Antibody mutations against a Moheibacter NlpE N-terminal domain-containing protein

The target is an NlpE N-terminal domain-containing protein from Moheibacter, possibly just one domain of it.

Target sequence: MKILYFMLLLSSISFAQKQISLEEIPQNFDKKVTICDKIYGSYIIKSNGMTLLNVGKSYPDNPLTLAIFEKDLKNFSYIPADFLPEKSFCVTGKLILYKDKPEIILKSEKDIQIIENSQK

Starting antibody Fv, with each chain numbered sequentially: VH: EVQLVESGGGLVQPGGSLRLSCAASGFTFSRSLMHWVRQAPGKGLEWVASISPKWGFTSYADSVKGRFTISADTSKNTAYLQMNSLRAEDTAVYYCARDSPGTTPETEYSSDLDYWGQGTLVTVSS VL: DIQMTQSPSSLSASVGDRVTITCRASQSIYNYLAWYQQKPGKAPKLLIYSTSSLQSGVPSRFSGSRSGTDFTLTISSLQPEDFATYYCQQSNPGGRYTFGQGTKVEIK

Co-folded model of the target and the binder:
């Protein structure tokens, strides 16, 4: 029983691969990853309308930024800059380095899963 | 003032090696993405390689991948381009350039090579 | 690889003309595009970043725009000092940067 339970746990962990922590970002550039964390703030770039979402910590200390181009905002049923701050989430996308800033670009709300916990 | 000074260019035979240096001053080198861009005589600009000194992340053009290695020494504020297995088509002026560092969300999303060195000539010829 | 196709390869224009240079990306690069001016014997100089943002010290006669994967540099009233070769450059997230082939602008 204990050996079988251990093997089932290993199987579950194996099938959950590709999720990384913010600390694992340096080893995963150019890879498609899943990251789960919290959004701490947002900003809209005036010159091009891009929405930025700060993951893990507030700007400027955030280890990760989620970026949404203005043209892709129509693919969200909510306003990301207003709705997503303070939400817990998982994102799946290609982890890139934009200059010296880790980033994932979102194209639609299908790229981000909101984790809702209302039990308490 | 921001300065970038390339050195190490010269005449080399095909199959040879050469190491270029880009000495930087006047900015926080560790936080700036650094590039090598080349220009063959009478030709356009070709991006060669980039490095994030903070993250150690590197990228290469397909034309040089496996032959060239970009590196950085943050203690010396210097980027390097090790060029191996040189070919005649590698003959060019080699520029180093800084990708503009941002200090605000607005400026961080400018993708621009705002400072360039004067260039160093590499000639690959028998 | 993302290819940047720049047109025309050269043009001649008179002082005061409106000049348009086009750069097409082979796939989406969002707004990650810059324009550079290079005069003979000199390193390139940044003109425009992020598609349409003017670099400090660049005259307001220069502007940039985008429609899909087509990017445009416009000089609204060409001046004698604008004789140069112009390059577009993409910096699609992921660290690969590609230049267009260049457009040589000659003053009549």
């Amino acid at each position: 029983m204990k050996i079988l339970y251990f093997m089932l746990l290993l199987s579950s962990i194996s099938f959950a691969q590709k999720q990384i922590s913010l600390e694992e970002i340096p080893q995963n550039f150019d890879k498609k990853v899943t990251i789960c964390d919290k959004i701490y703030g947002s900003y809209i770039i005036k010159s091009n309308g891009m929405t930025l979402l700060n993951v893990g910590k507030s700007y400027p200390d955030n280890p990760l930024t989620l970026a949404i181009f203005e043209k892709d905002l129509k693919n969200f049923s909510y306003i990301p800059a207003d709705f997503l701050p303070e939400k817990s989430f998982c994102v799946t996308g290609k982890l890139i380095l934009y200059k010296d800033k880790p980033e994932i670009i979102l194209k639609s709300e299908k790229d981000i899963q909101i984790i809702e916990n209302s039990q308490k | 003032e921001v300065q970038l000074v390339e050195s190490g260019g010269g005449l080399v035979q095909p199959g040879g090696s050469l190491r270029l240096s880009c000495a930087a001053s006047g900015f926080t080198f560790s936080r700036s993405l650094m590039h090598w861009v080349r220009q063959a005589p009478g030709k356009g600009l070709e991006w060669v390689a980039s490095i994030s000194p903070k993250w150690g992340f590197t990228s290469y053009a397909d034309s040089v991948k496996g032959r060239f290695t970009i590196s950085a020494d943050t203690s010396k504020n210097t980027a390097y381009l090790q060029m191996n297995s040189l070919r005649a088509e590698d003959t060019a002026v080699y520029y180093c350039a800084r990708d503009s560092p941002g200090t605000t969300p607005e400026t961080e999303y400018s993708s621009d090579l705002d400072y360039w060195g004067q260039g160093t000539l590499v000639t690959v010829s028998s | 690889d993302i290819q940047m196709t720049q047109s025309p390869s050269s043009l001649s224009a008179s002082v005061g003309d409106r000049v348009t240079i086009t750069c097409r990306a082979s796939q989406s690069i969002y707004n990650y595009l810059a324009w550079y001016q290079q005069k003979p014997g000199k390193a390139p100089k940044l003109l425009i970043y992020s598609t349409s943002s003017l670099q400090s010290g660049v005259p307001s006669r220069f502007s940039g725009s985008r429609s899909g994967t087509d990017f445009t540099l416009t000089i609204s009233s060409l001046q004698p000092e604008d004789f140069a070769t112009y390059y577009c450059q993409q910096s699609n997230p992921g660290g690969r940067y590609t230049f267009g082939q260049g457009t040589k602008v000659e003053i009549k």

All structures here are modeled, so read every effect on binding as a prediction rather than a measurement.

The first mutant pairs heavy R31→H with light S53→Q, and computed binding stays about level. Heavy position 31, in CDR-H1, only grazes target D100 as either residue. Light S53, in CDR-L2, brushes target S47, while glutamine finds no lasting partner. Both sites are peripheral, which may explain their tolerance. The starting antibody remains the working design.

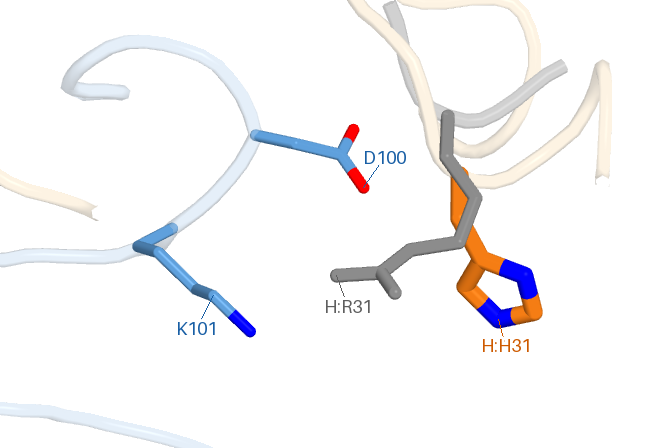
Heavy R31→H near target D100 and K101, with the old side chain gray, the new one orange and target residues blue. Each close-up shows one of several predicted models, with close polar atoms joined by dashes; the text goes by what most predictions agree on, which may be fewer bonds.

Heavy S111→N with light P93→Q is expected to leave affinity essentially unchanged. In CDR-H3, asparagine gains a hydrogen bond to target Y98 that serine lacked. In CDR-L3, glutamine gives up the proline's packing against target I96. Gain and loss may cancel, and neither mutation is kept.

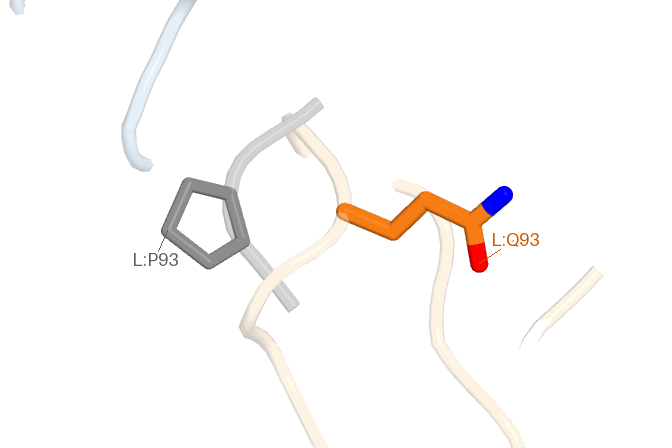
Light P93→Q, with the old binder laid onto the new pose and no target residue near enough to draw.

Combining heavy S110→I and light Y32→I makes little difference to predicted binding. Heavy I110 gains a hydrogen bond to target K99, though through its backbone. Light Y32, in CDR-L1, lay against target F69 and Y98 and hydrogen-bonded to target E103, whereas isoleucine merely skims target N48 and Y98. The tyrosine appears replaceable, but the working design stands.

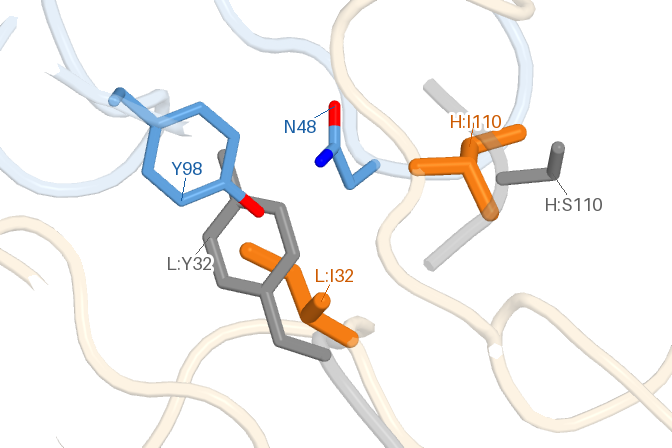
Light Y32→I and heavy S110→I, with target N48 and Y98 and the old binder laid onto the new pose.

Heavy F57→K together with heavy S110→D is predicted to boost binding greatly. In CDR-H2, heavy F57 rested against target F29, D30 and L97. Lysine preserves the contacts with target F29 and L97 and forms a salt bridge to target D30. Its hydrocarbon stem and charged tip suit a patch where an acid borders nonpolar residues. Heavy position 110 has no stable contact before or after, so the lysine is the likelier cause, although the pair is not separated. This mutant becomes the working design.

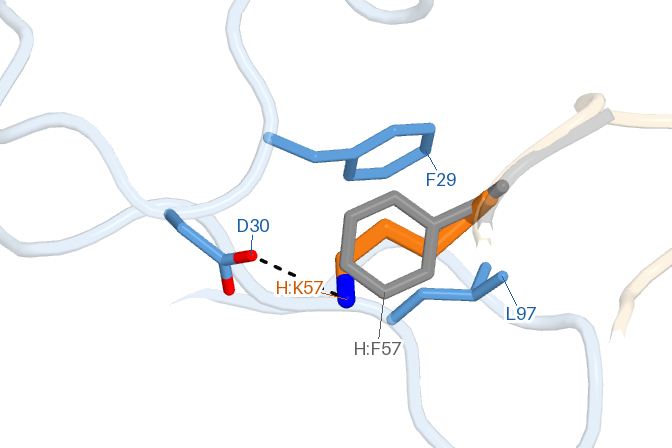
Heavy F57→K beside target F29, D30 and L97.

With heavy S52→P and light I29→F, computed binding goes down. Heavy S52, in CDR-H2, hydrogen-bonded to target D100. Proline has no hydroxyl and sits only loosely by target L97, K99 and D100. Light F29, in CDR-L1, gains contact with target F69, but heavy Y109 loses its hydrogen bond to target E103. The polar losses may outweigh the gains, and the pair is dropped.

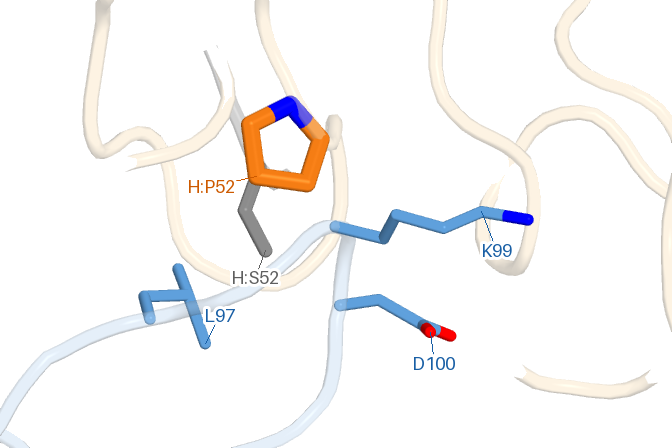
Heavy S52→P with target L97, K99 and D100.

Heavy L33→D plus heavy S111→D is expected to reduce affinity sharply. In CDR-H1, heavy L33 lay against target K99, and aspartate stays in contact without forming a salt bridge. Heavy position 111 trades a backbone hydrogen bond to target K99 for contacts with target Y98, while heavy D112 loses its salt bridge to target K99. Crowding more acids around this lysine may bury charge without pairing it. Neither mutation is retained.

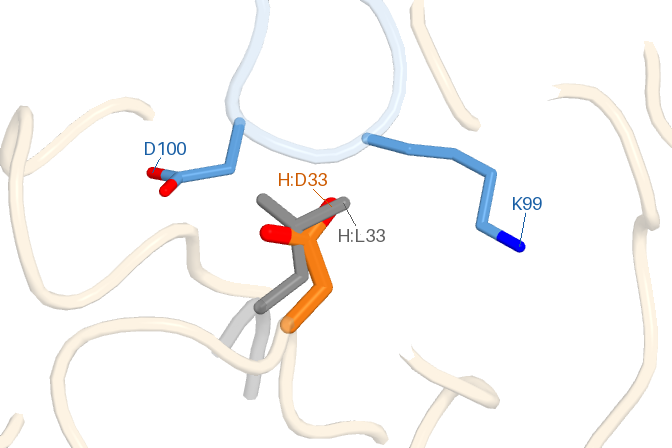
Heavy L33→D next to target K99 and D100.

A mutant carrying heavy S32→R and heavy Y109→W is predicted to diminish binding. Heavy position 32 stays on the fringe of target D100. Heavy Y109, in CDR-H3, nestled among target M50, L52, Y98, K99 and K101 and hydrogen-bonded to target E103. Tryptophan keeps that bond and the nonpolar neighbors but loses the lysines. The larger ring may fit less well, so the working design is unchanged.

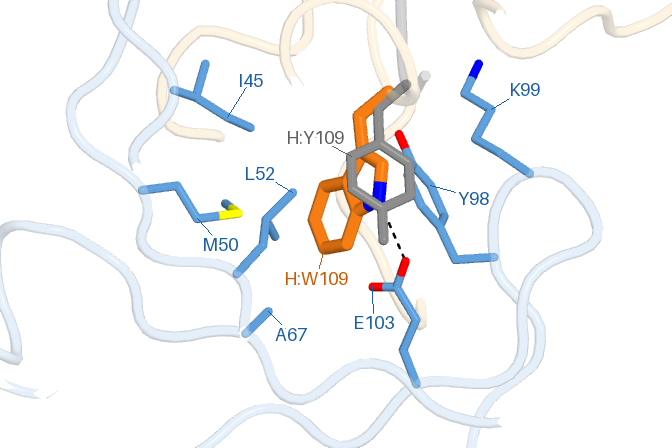
Heavy Y109→W among target I45, M50, L52, A67, Y98, K99 and E103.

When light I29→F is paired with light Y32→I, computed binding goes up. Phenylalanine reaches target F69, giving an aromatic contact where isoleucine had no steady partner. Light position 32 swaps a hydrogen bond to target N48 for packing against it, and heavy Y109 gains a backbone hydrogen bond to target Y98. Neither mutation was part of a gain in its earlier pairing, so the benefit may depend on reshaping CDR-L1 at both sites. Both join the working design.

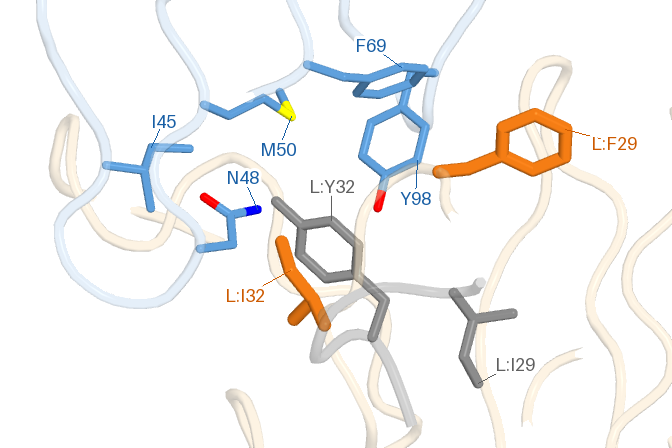
Light I29→F and Y32→I with target I45, N48, M50, F69 and Y98.

Heavy S52→K with heavy T104→F is expected to reduce affinity severely. Heavy S52 hydrogen-bonded to target D100, and the backbone of heavy T104, in CDR-H3, to target Y59. The mutant cannot be placed reliably on the target, so its contacts are unknown. Either larger side chain could be obstructing the fit, and both are discarded.

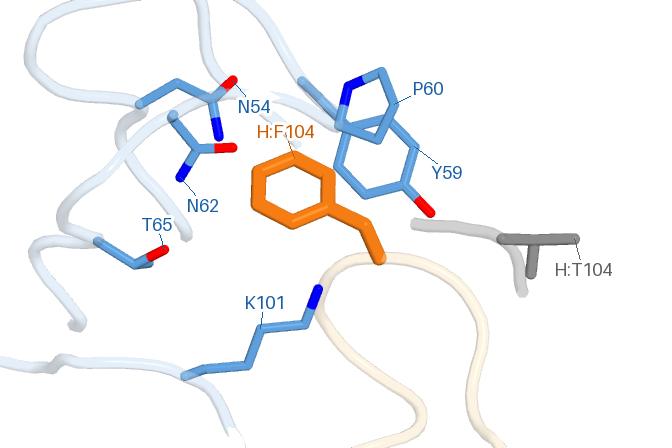
Heavy T104→F with target N54, Y59, P60, N62, T65 and K101, the mutant laid onto the earlier design's pose.

For heavy T103→G and heavy Y109→R, computed binding goes down steeply. Glycine loses the backbone hydrogen bond that heavy T103 made to target Y59 and may loosen CDR-H3. Arginine forms a salt bridge with target E103 but loses the tyrosine's packing against target M50 and E103. Charge pairing may be a poor substitute for a well-fitted ring in this largely nonpolar pocket. The pair is set aside.

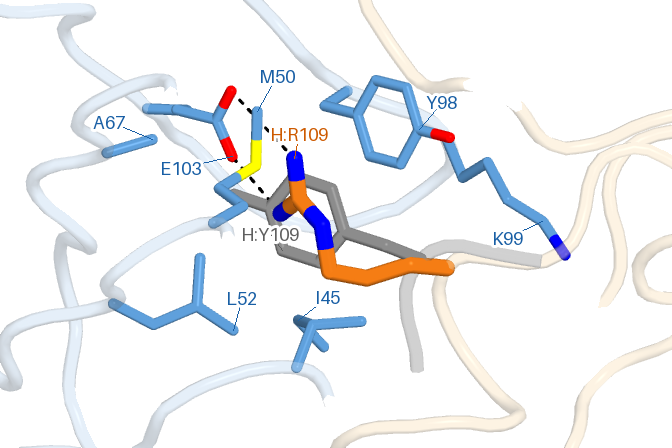
Heavy Y109→R among target I45, M50, L52, A67, Y98, K99 and E103.

Heavy S100→Q and heavy E106→D, both in CDR-H3, leave predicted affinity about where it was. Glutamine loses the backbone hydrogen bond that serine made to target K99. The shorter acid at heavy position 106 keeps hydrogen bonds to target Y43 and the backbone of target K46, lets go of target I45 and S47, and adds a salt bridge to target K46. Either acid seems workable, and the working design stays.

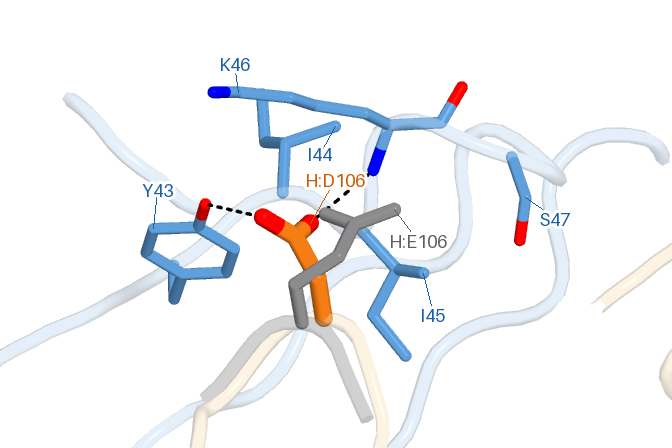
Heavy E106→D beside target Y43, I44, I45, K46 and S47.

Introducing heavy W55→D and heavy D110→S is predicted to diminish binding greatly. Heavy W55, in CDR-H2, covered target P26, F29, L97, D100 and P102 and hydrogen-bonded to the backbone of target D100. Aspartate leaves this surface bare and puts a like charge near target D100. Heavy position 110 keeps its backbone bond to target K99 either way, which points to the missing tryptophan as the main cost. Neither mutation is kept.

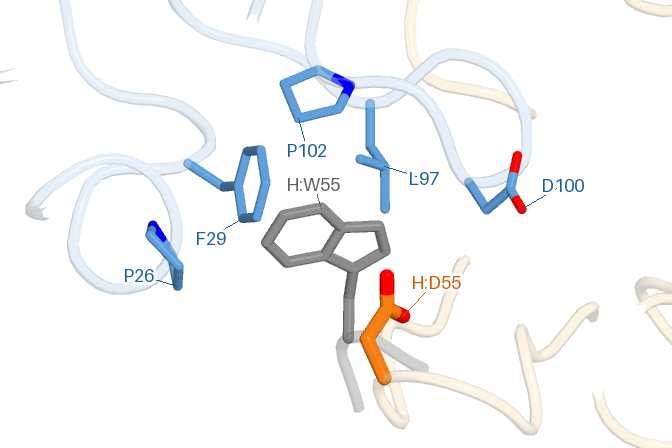
Heavy W55→D with target P26, F29, L97, D100 and P102.

Heavy S52→P, now with light N92→D, is expected to enhance affinity. Proline again gives up the serine's hydrogen bond, but here it settles against target L97 and D100. Heavy P53 also meets target D100, and the backbones of heavy K54 and W55 hydrogen-bond to it. Light position 92, in CDR-L3, only brushes target Y98 as either residue. Proline may hold CDR-H2 in a shape that cups target D100, though its earlier showing suggests that this depends on the surrounding sequence. The working design takes both mutations.

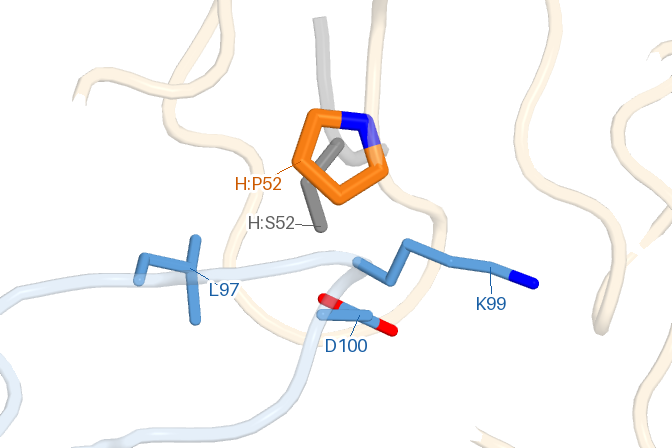
Heavy S52→P alongside target L97, K99 and D100.

Computed binding goes down markedly with heavy D99→F and heavy Y109→W. In CDR-H3, phenylalanine touches target K99 but cannot replace the aspartate's salt bridge. Tryptophan keeps its nonpolar neighbors while losing the tyrosine's hydrogen bonds to target Y98 and E103. Some CDR-H2 contacts with target D100 vanish too. Losing these polar anchors plausibly explains the drop, and the mutant is not carried forward.

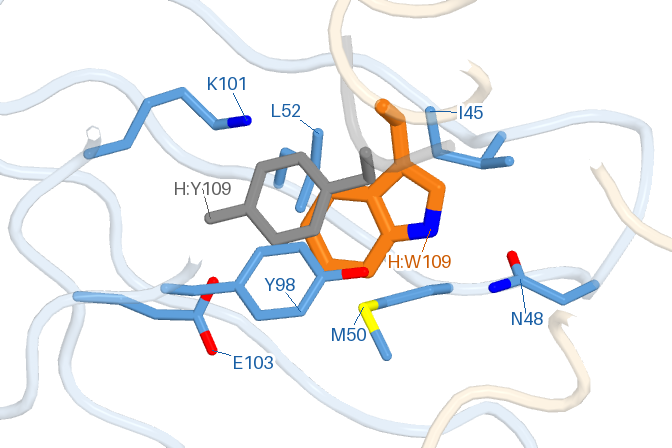
Heavy Y109→W among target I45, N48, M50, L52, Y98, K101 and E103.

Heavy P52→R plus light D92→S is expected to reduce affinity by a wide margin. Arginine loses the proline's contacts with target L97 and D100, light position 92 drifts from target Y98, and the whole pose shifts. The neighboring backbone bonds to target D100 disappear. As with lysine, a long basic side chain may not fit at heavy position 52, despite the nearby acid. The working design is retained.

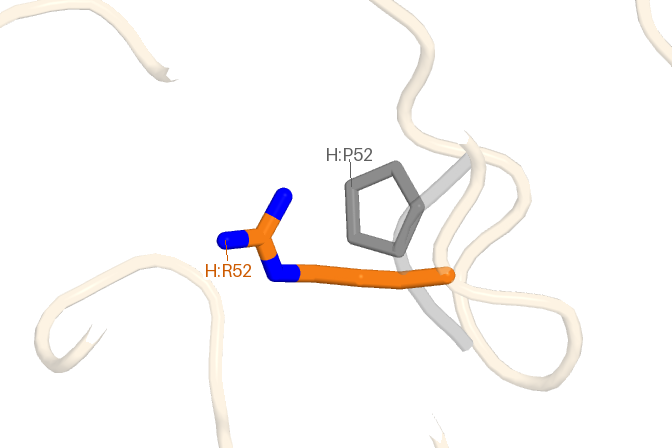
Heavy P52→R, with the old binder laid onto the new pose and no target residue within drawing range.

Reverting heavy K57→F and light F29→I is predicted to diminish binding strongly. Heavy F57 still lies against target F29, D30 and L97, but the salt bridge is gone. Light I29 keeps contact with target F69, while light S28 loses target K71 and light S91 loses its hydrogen bond to target Y98. This fits an important role for heavy K57, though the light-chain change may share the cost. Neither reversion is kept.

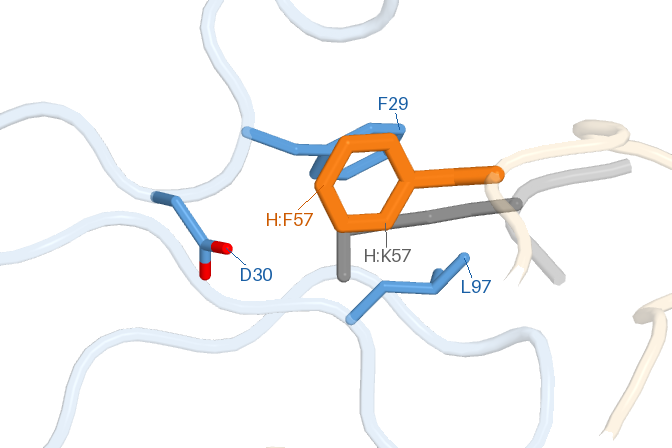
Heavy K57→F beside target F29, D30 and L97.

The best design overall carries heavy S52→P, F57→K and S110→D with light I29→F, Y32→I and N92→D. Its modeled interface is confident, and it is predicted to bind far better than the starting antibody.

Final sequence: VH: EVQLVESGGGLVQPGGSLRLSCAASGFTFSRSLMHWVRQAPGKGLEWVASIPPKWGKTSYADSVKGRFTISADTSKNTAYLQMNSLRAEDTAVYYCARDSPGTTPETEYDSDLDYWGQGTLVTVSS VL: DIQMTQSPSSLSASVGDRVTITCRASQSFYNILAWYQQKPGKAPKLLIYSTSSLQSGVPSRFSGSRSGTDFTLTISSLQPEDFATYYCQQSDPGGRYTFGQGTKVEIK

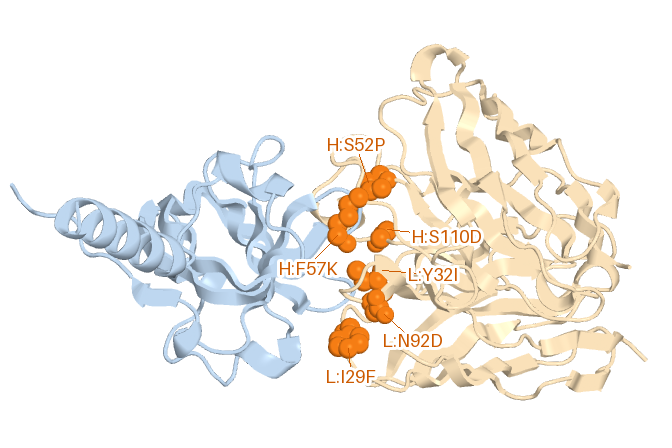
The whole final complex, with the target pale blue, the binder pale orange and side chains that differ from the start as orange spheres.

The predictions favor a binder that grips the target's L97 to E103 stretch and the patches beside it, although every lesson comes from paired mutations. In CDR-H2, they favor tryptophan at heavy 55 over target P26, F29, L97 and P102, and lysine at heavy 57 to reach target D30. Heavy 52 should be compact, with proline favored when the neighboring backbone can bond to target D100.

In CDR-H3, the models favor aspartate at heavy 99 for target K99, an acid at heavy 106 for target Y43 and K46, and tyrosine at heavy 109 to combine nonpolar packing with a hydrogen bond to target E103. In the light chain, they favor phenylalanine at 29, against target F69, together with isoleucine at 32.

They argue against long basic residues at heavy 52, tryptophan or arginine at heavy 109, aspartate at heavy 55, and added acids at heavy 33 and 111 together. An opposite charge nearby is not enough: new charges fare best in these models where the existing packing survives.